Interviewer: The target is an ArsR family transcriptional regulator from Candidatus Woesearchaeota, possibly just one domain of it, and the design is a 63-residue minibinder.

Target sequence: MPFMTNTLIEETVKIAKMLGDSNRLKIIELLSKTSLCVHAIVRNLNISQPAVSKHLKLLVDAGILNSEKKGMHVHYTFVKDTFEKHRINLEKIIKK

Starting design: MSKKEVRKAIRVLKIENKFFGRILAMAEGPDDEEEFEEIIEENKELIKELEELLEEMKEEEES

Predicted structure:
Amino acid sequence: MPFMTNTLIEETVKIAKMLGDSNRLKIIELLSKTSLCVHAIVRNLNISQPAVSKHLKLLVDAGILNSEKKGMHVHYTFVKDTFEKHRINLEKIIKK
Amino acid sequence: MSKKEVRKAIRVLKIENKFFGRILAMAEGPDDEEEFEEIIEENKELIKELEELLEEMKEEEES
């Protein structure tokens, strides 16, 4: 059997799913400039705050975003390392 | 890796690079622009390697 583990396949599918939603892409794009709280993110989207919060949870669970409480609010930050780690794991499989 | 898995990995990396390219093209792009450029270039190299692997896998099936 090929040595692409079930975990690596799951990472690839998860990234594809996360990048397959236009609102999630817009959220990541906003956060590529600076960390933002949920209210700032909502102001830039045409969906409800509960819908934004669901997207943020999915992105945090996928490791694409990090969340941190800063004072009274939770701030979200884009984590580029998740994509780099996935690439490195793929490279290990092809032995180059 | 199966050919299907290789094709999926290529597609995902291309989607990532299209998205990262959009981030870099913004008028007020990220302060860490060099890091995004490096990710894009490294993904391009991996895509090339995966495309070569896919071609080798096709040739092995035909022979």

How does the binder sit?

Designer: It lies on the target with two helices. On the first, Val12, Ile15, Phe19 and Phe20 meet a largely nonpolar surface that includes the target's Ala16, Leu19, Ile28 and Phe83. On the second, Leu46 and Leu50 reach target Leu90 and Ile94. Binder Arg22, Glu35 and Glu42 form salt bridges with target Glu29, Lys80 and Arg87, respectively. All structures and outcomes here are computed predictions, not measurements. Each mutant is compared with the template, the best design so far.

Interviewer: What happens with Glu5Gln, Glu16Phe and Met26Ile?

Designer: Predicted binding is stronger, and this becomes the template. In the middle of the first helix, Glu16 lay against target Ile15 and Phe83. Phe16 keeps those and adds target Thr12, Ala16 and Leu19. Gln5 lets go of target Met4, while Ile26 keeps methionine's partners. Replacing a charge with a ring in a greasy site plausibly helps, though the three substitutions aren't separated.

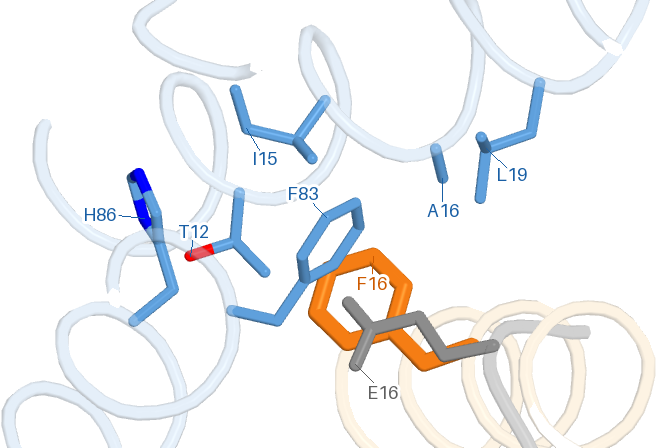
Glu16Phe among target Thr12, Ile15, Ala16, Leu19, Phe83 and His86, with the old side chain gray, the new one orange and target residues blue. Here and below, any dashes link polar atoms that lie close in one sampled model; the text follows the consensus of the predictions, so the two can differ.

Interviewer: And Leu13Val, Ile15Thr and Glu35Asp?

Designer: The modelled interaction gets weaker. Val13 only grazes target Leu90, and Thr15 nearly loses target Ala16 and Leu19, where the larger originals sat snugly. Asp35 preserves the salt bridge to target Lys80, so lost nonpolar contact is the likelier cause.

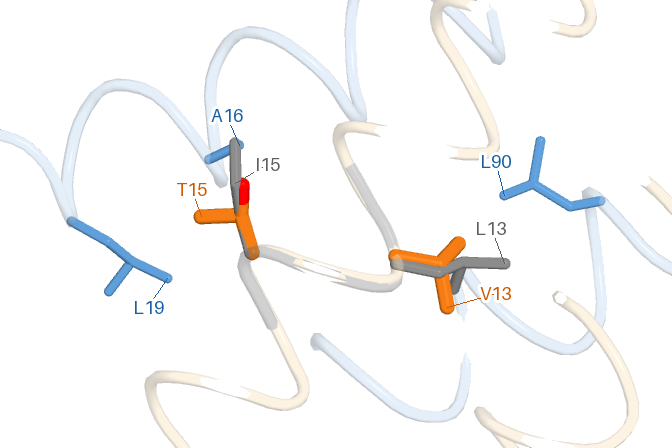
Ile15Thr and Leu13Val beside target Ala16, Leu19 and Leu90.

Interviewer: What about Phe19Leu, Arg22Lys and Leu46Ile?

Designer: Predicted binding is far weaker, with no dependable placement of the binder. In the template, Phe19 rests among target Leu19, Leu25, Ile28, Phe78 and Phe83, Arg22 pairs with target Glu29, and Leu46 lies along target Arg87 and Glu91. These conservative-looking swaps change reach or shape in both helices, and I can't single one out.

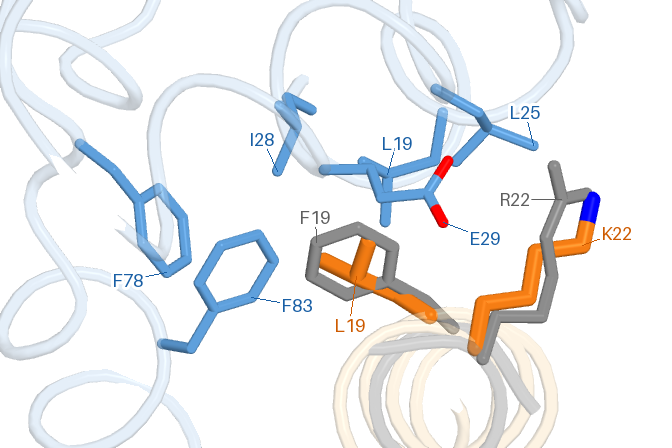
Phe19Leu and Arg22Lys with target Leu19, Leu25, Ile28, Glu29, Phe78 and Phe83.

Interviewer: Suppose we take Val12Gln with Glu42Ser.

Designer: The modelled interaction gets much weaker, and the binder's position becomes uncertain. Val12 fits against target Thr12, Val13 and Ala16, where a longer, polar glutamine may be hard to accommodate. Serine also gives up the charge that Glu42 offers target Arg87. Either could matter.

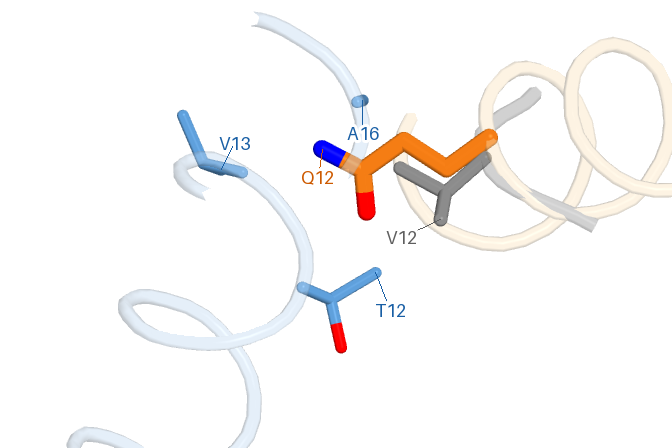
Val12Gln next to target Thr12, Val13 and Ala16.

Interviewer: How does Val12Ala with Leu50Phe fare?

Designer: It gives stronger predicted binding, and both substitutions carry forward. Ala12 still touches target Thr12 and Val13, though no longer Ala16. On the second helix, Phe50 keeps leucine's contact with target Ile94 and adds Leu90. Elsewhere, binder Phe16 reaches target His86, and Gln5 hydrogen-bonds to target Asn6. Perhaps the smaller residue lets the helix settle while the ring covers more nonpolar surface.

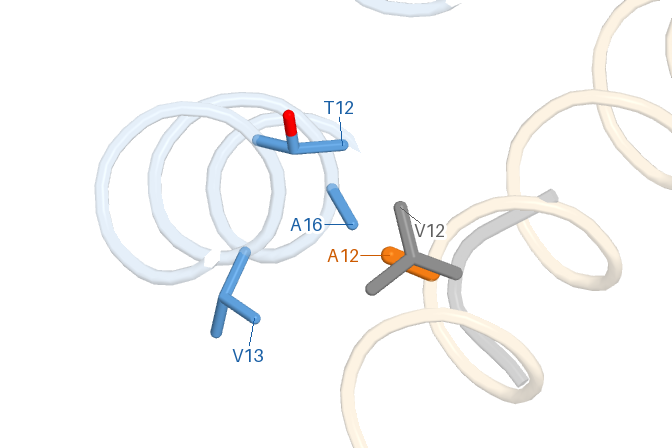
Val12Ala next to target Thr12, Val13 and Ala16.

Interviewer: Next are Leu13Tyr, Phe20Tyr and Leu53Val.

Designer: Predicted binding is much weaker. Tyr13 keeps target Leu90, adds Thr12 and hydrogen-bonds to the backbone of target Arg87. But Tyr20 retains only target Phe83, losing Phe78 and Lys80, and the shorter Val53 draws back from target Ile94. The new hydrogen bond apparently can't offset the disturbed fit.

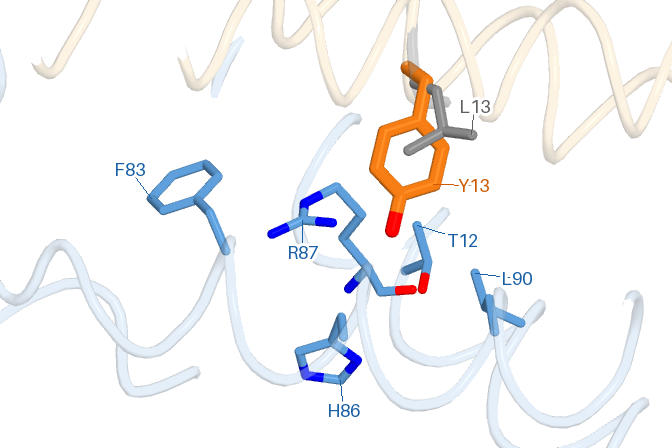
Leu13Tyr with target Thr12, Phe83, His86, Arg87 and Leu90.

Interviewer: What do Phe16Ile, Arg22Tyr and Glu49Met do?

Designer: They make the modelled interaction weaker. Ile16 picks up target Leu19 but loses Thr12 and His86, which the ring reached. Tyr22 turns the salt bridge with target Glu29 into a hydrogen bond. Met49 sits closer against target Ile94 and Lys95 than glutamate did, which seems too little compensation.

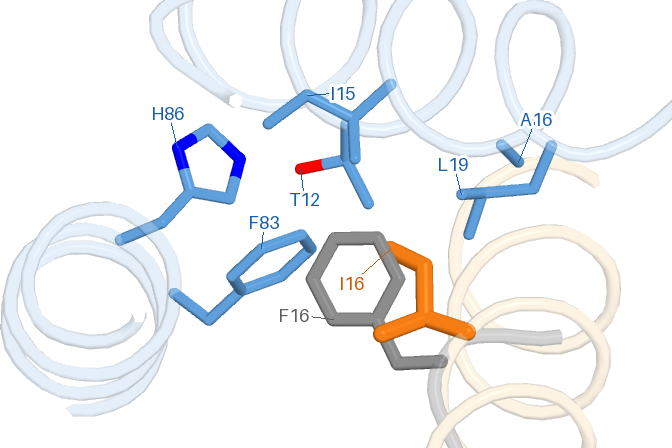
Phe16Ile among target Thr12, Ile15, Ala16, Leu19, Phe83 and His86.

Interviewer: And Glu49Trp together with Phe50Met?

Designer: That pair leaves predicted binding far weaker. Trp49 leans on target Lys95, which glutamate only brushed, while Met50 holds target Ile94 but loses Leu90. A flexible chain may cover this patch less well than a ring, although these modest contact changes don't fully explain so large a drop.

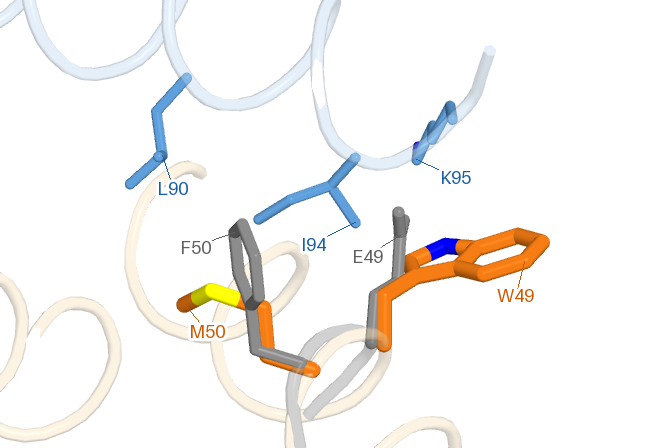
Phe50Met and Glu49Trp beside target Leu90, Ile94 and Lys95.

Interviewer: What comes of Arg22Glu, Leu46Phe and Phe50Trp?

Designer: The modelled interaction gets far weaker, and no reliable complex emerges. Glu22 would bring a negative charge to target Glu29, arginine's former partner. Positions 46 and 50 are a helical turn apart and both touch target Leu90, so enlarging both may crowd it.

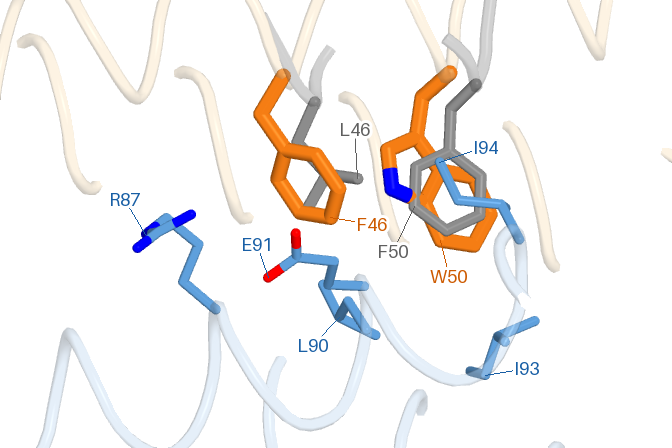
Leu46Phe and Phe50Trp with target Arg87, Leu90, Glu91, Ile93 and Ile94.

Interviewer: How about Leu13Val, Glu42Met and Leu46Trp?

Designer: Predicted binding is much weaker, and the binder docks differently. Trp46 leaves leucine's site at target Arg87, Leu90 and Glu91 for target Thr12 and Ala16. Val13 now reaches target Glu91 and Ile94 as well as Leu90. Met42 has no lasting partner, so the bridge to target Arg87 is gone. Tryptophan may be too bulky for the original arrangement.

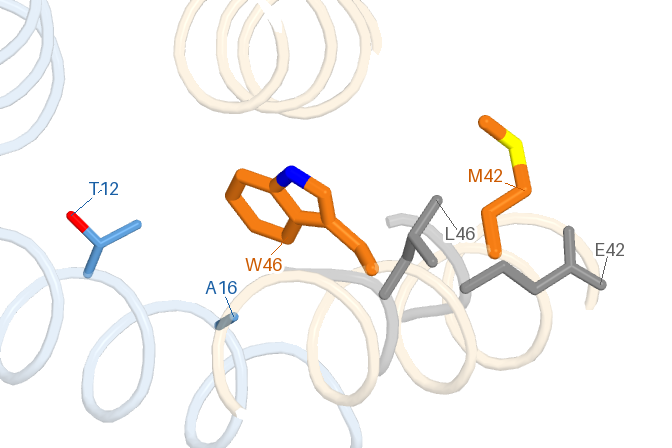
Leu46Trp and Glu42Met with target Thr12 and Ala16, the old binder laid onto the new pose.

Interviewer: Take Ala9Val, Phe16Ile and Ile26Glu.

Designer: Here the modelled interaction gets much weaker. Val9 meets target Ile9 and Leu90 more fully than alanine, but Ile16 loses target Thr12, Ala16 and His86. At the end of the first helix, Ile26 lay against target Glu29 and Lys33, whereas Glu26 puts a like charge near Glu29. Repulsion probably compounds the loss of the ring.

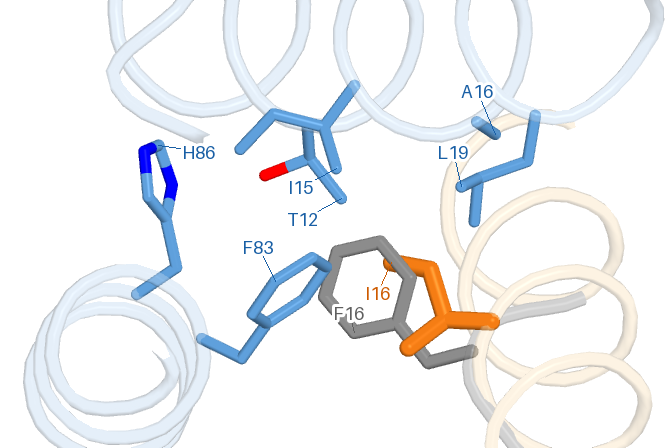
Phe16Ile shown with target Thr12, Ile15, Ala16, Leu19, Phe83 and His86.

Interviewer: What is the result of Lys8Arg, Ile15Phe and Phe36Arg?

Designer: Far weaker predicted binding, without a trustworthy pose. Arginine could in principle keep Lys8's salt bridge to target Glu10. However, Phe15 may be too large for isoleucine's place against target Ala16 and Leu19, and Arg36 would put a positive charge near target Lys80, which Phe36 skims. Those remain guesses.

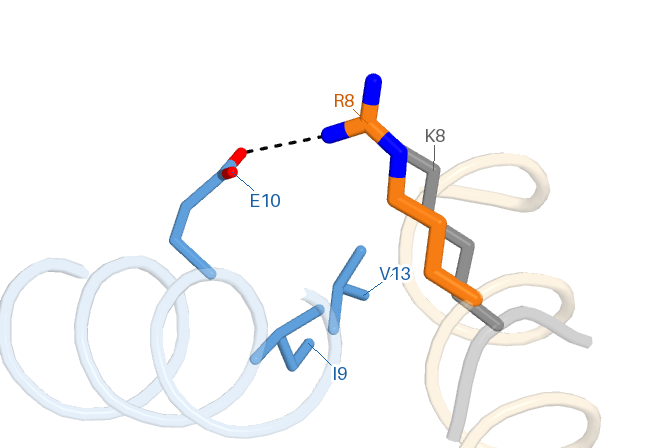
Lys8Arg near target Ile9, Glu10 and Val13.

Interviewer: And Phe16Met, Glu28Tyr and Phe50Arg?

Designer: The modelled interaction gets far weaker, leaving the binder's placement unresolved. Both rings go, one from beside target Phe83 and His86, the other from target Leu90 and Ile94, a greasy patch that likely suits arginine poorly. In the binder's loop, tyrosine also can't reproduce Glu28's salt bridge with target Lys33.

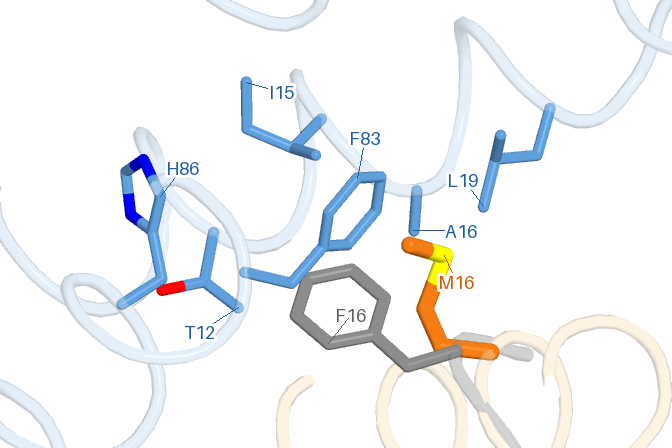
Phe16Met with target Thr12, Ile15, Ala16, Leu19, Phe83 and His86, the mutant laid onto the earlier design's pose.

Interviewer: What about Phe19Val, Leu46His and Glu49Ser?

Designer: Predicted binding is far weaker, and the prediction settles on no clear arrangement. Valine may be too short to span target Leu19, Ile28 and Phe83 as Phe19 does. Histidine brings polarity to where Leu46 meets target Leu90. Glu49 has only glancing contacts, so it is a lesser suspect.

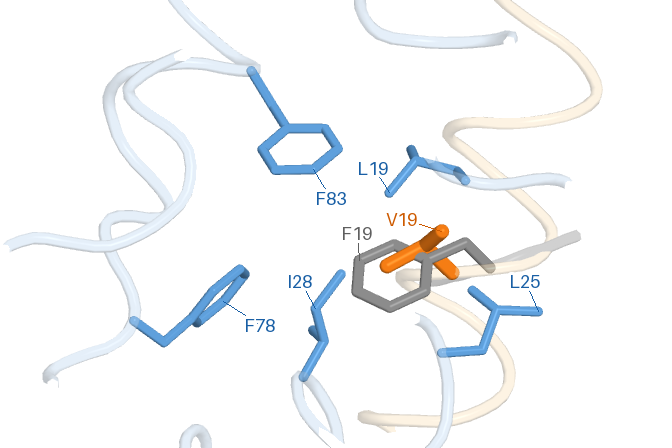
Phe19Val among target Leu19, Leu25, Ile28, Phe78 and Phe83.

Interviewer: How do Phe19Leu, Ile23Leu and Glu62Ala turn out?

Designer: The modelled interaction gets stronger, making this the template. Leu19 keeps target Leu19, Ile28 and Phe83 but releases Leu25 and Phe78. One turn along, Leu23 retains isoleucine's contacts with target Glu29 and Ser32 and adds Ile28 and Phe78, so the two leucines seem to share the surface. Position 62 stays clear of the target before and after. Phe19Leu also appeared in a much weaker mutant, so its effect probably depends on the accompanying residues, or the others caused that drop.

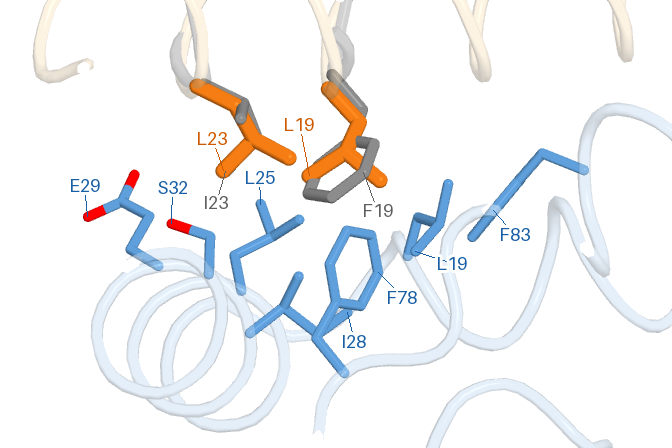
Phe19Leu and Ile23Leu with target Leu19, Leu25, Ile28, Glu29, Ser32, Phe78 and Phe83.

Interviewer: And Leu23Gly with Glu35Phe?

Designer: With those, predicted binding is much weaker. Glycine abandons leucine's contacts with target Ile28, Glu29, Ser32 and Phe78, and may loosen the helix. Phe35 still touches target Lys80 but can't form glutamate's salt bridge. Both losses could contribute.

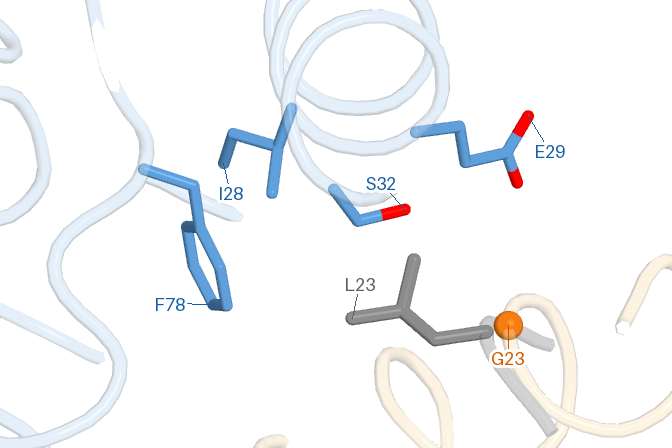
Leu23Gly beside target Ile28, Glu29, Ser32 and Phe78.

Interviewer: Which design is best overall?

Designer: The one that accumulates Glu5Gln, Val12Ala, Glu16Phe, Phe19Leu, Ile23Leu, Met26Ile, Leu50Phe and Glu62Ala. Its predicted binding is far stronger than the starting design's, and its interface is modelled with confidence.

Final design: MSKKQVRKAIRALKIFNKLFGRLLAIAEGPDDEEEFEEIIEENKELIKEFEELLEEMKEEEAS

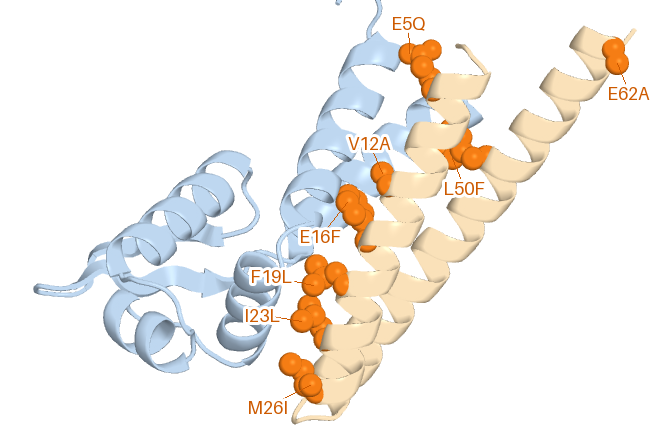
The whole final complex, with the target pale blue, the binder pale orange and side chains that differ from the start as orange spheres.

Interviewer: So what does this target want from a binder?

Designer: The predictions favor a closely fitted nonpolar core, though the substitutions came in groups and individual roles are inferred. On the first helix, that means a small residue at 12, phenylalanine at 16 and 20 around target Phe83, leucines at 19 and 23 against target Ile28, and medium-sized aliphatic residues at 13, 15 and 26. On the second, they favor Leu46 and Phe50 over target Leu90 and Ile94. Around the rim, they favor complementary charges: binder Lys8, Arg22, Glu28, Glu35 and Glu42 facing target Glu10, Glu29, Lys33, Lys80 and Arg87, respectively.

They disfavor acidic residues near target Glu29, polar side chains in the core, and removing the ring at 16 or the side chain at 23. Extra bulk is no general remedy, and every mutant that replaces Leu46 has far weaker predicted binding.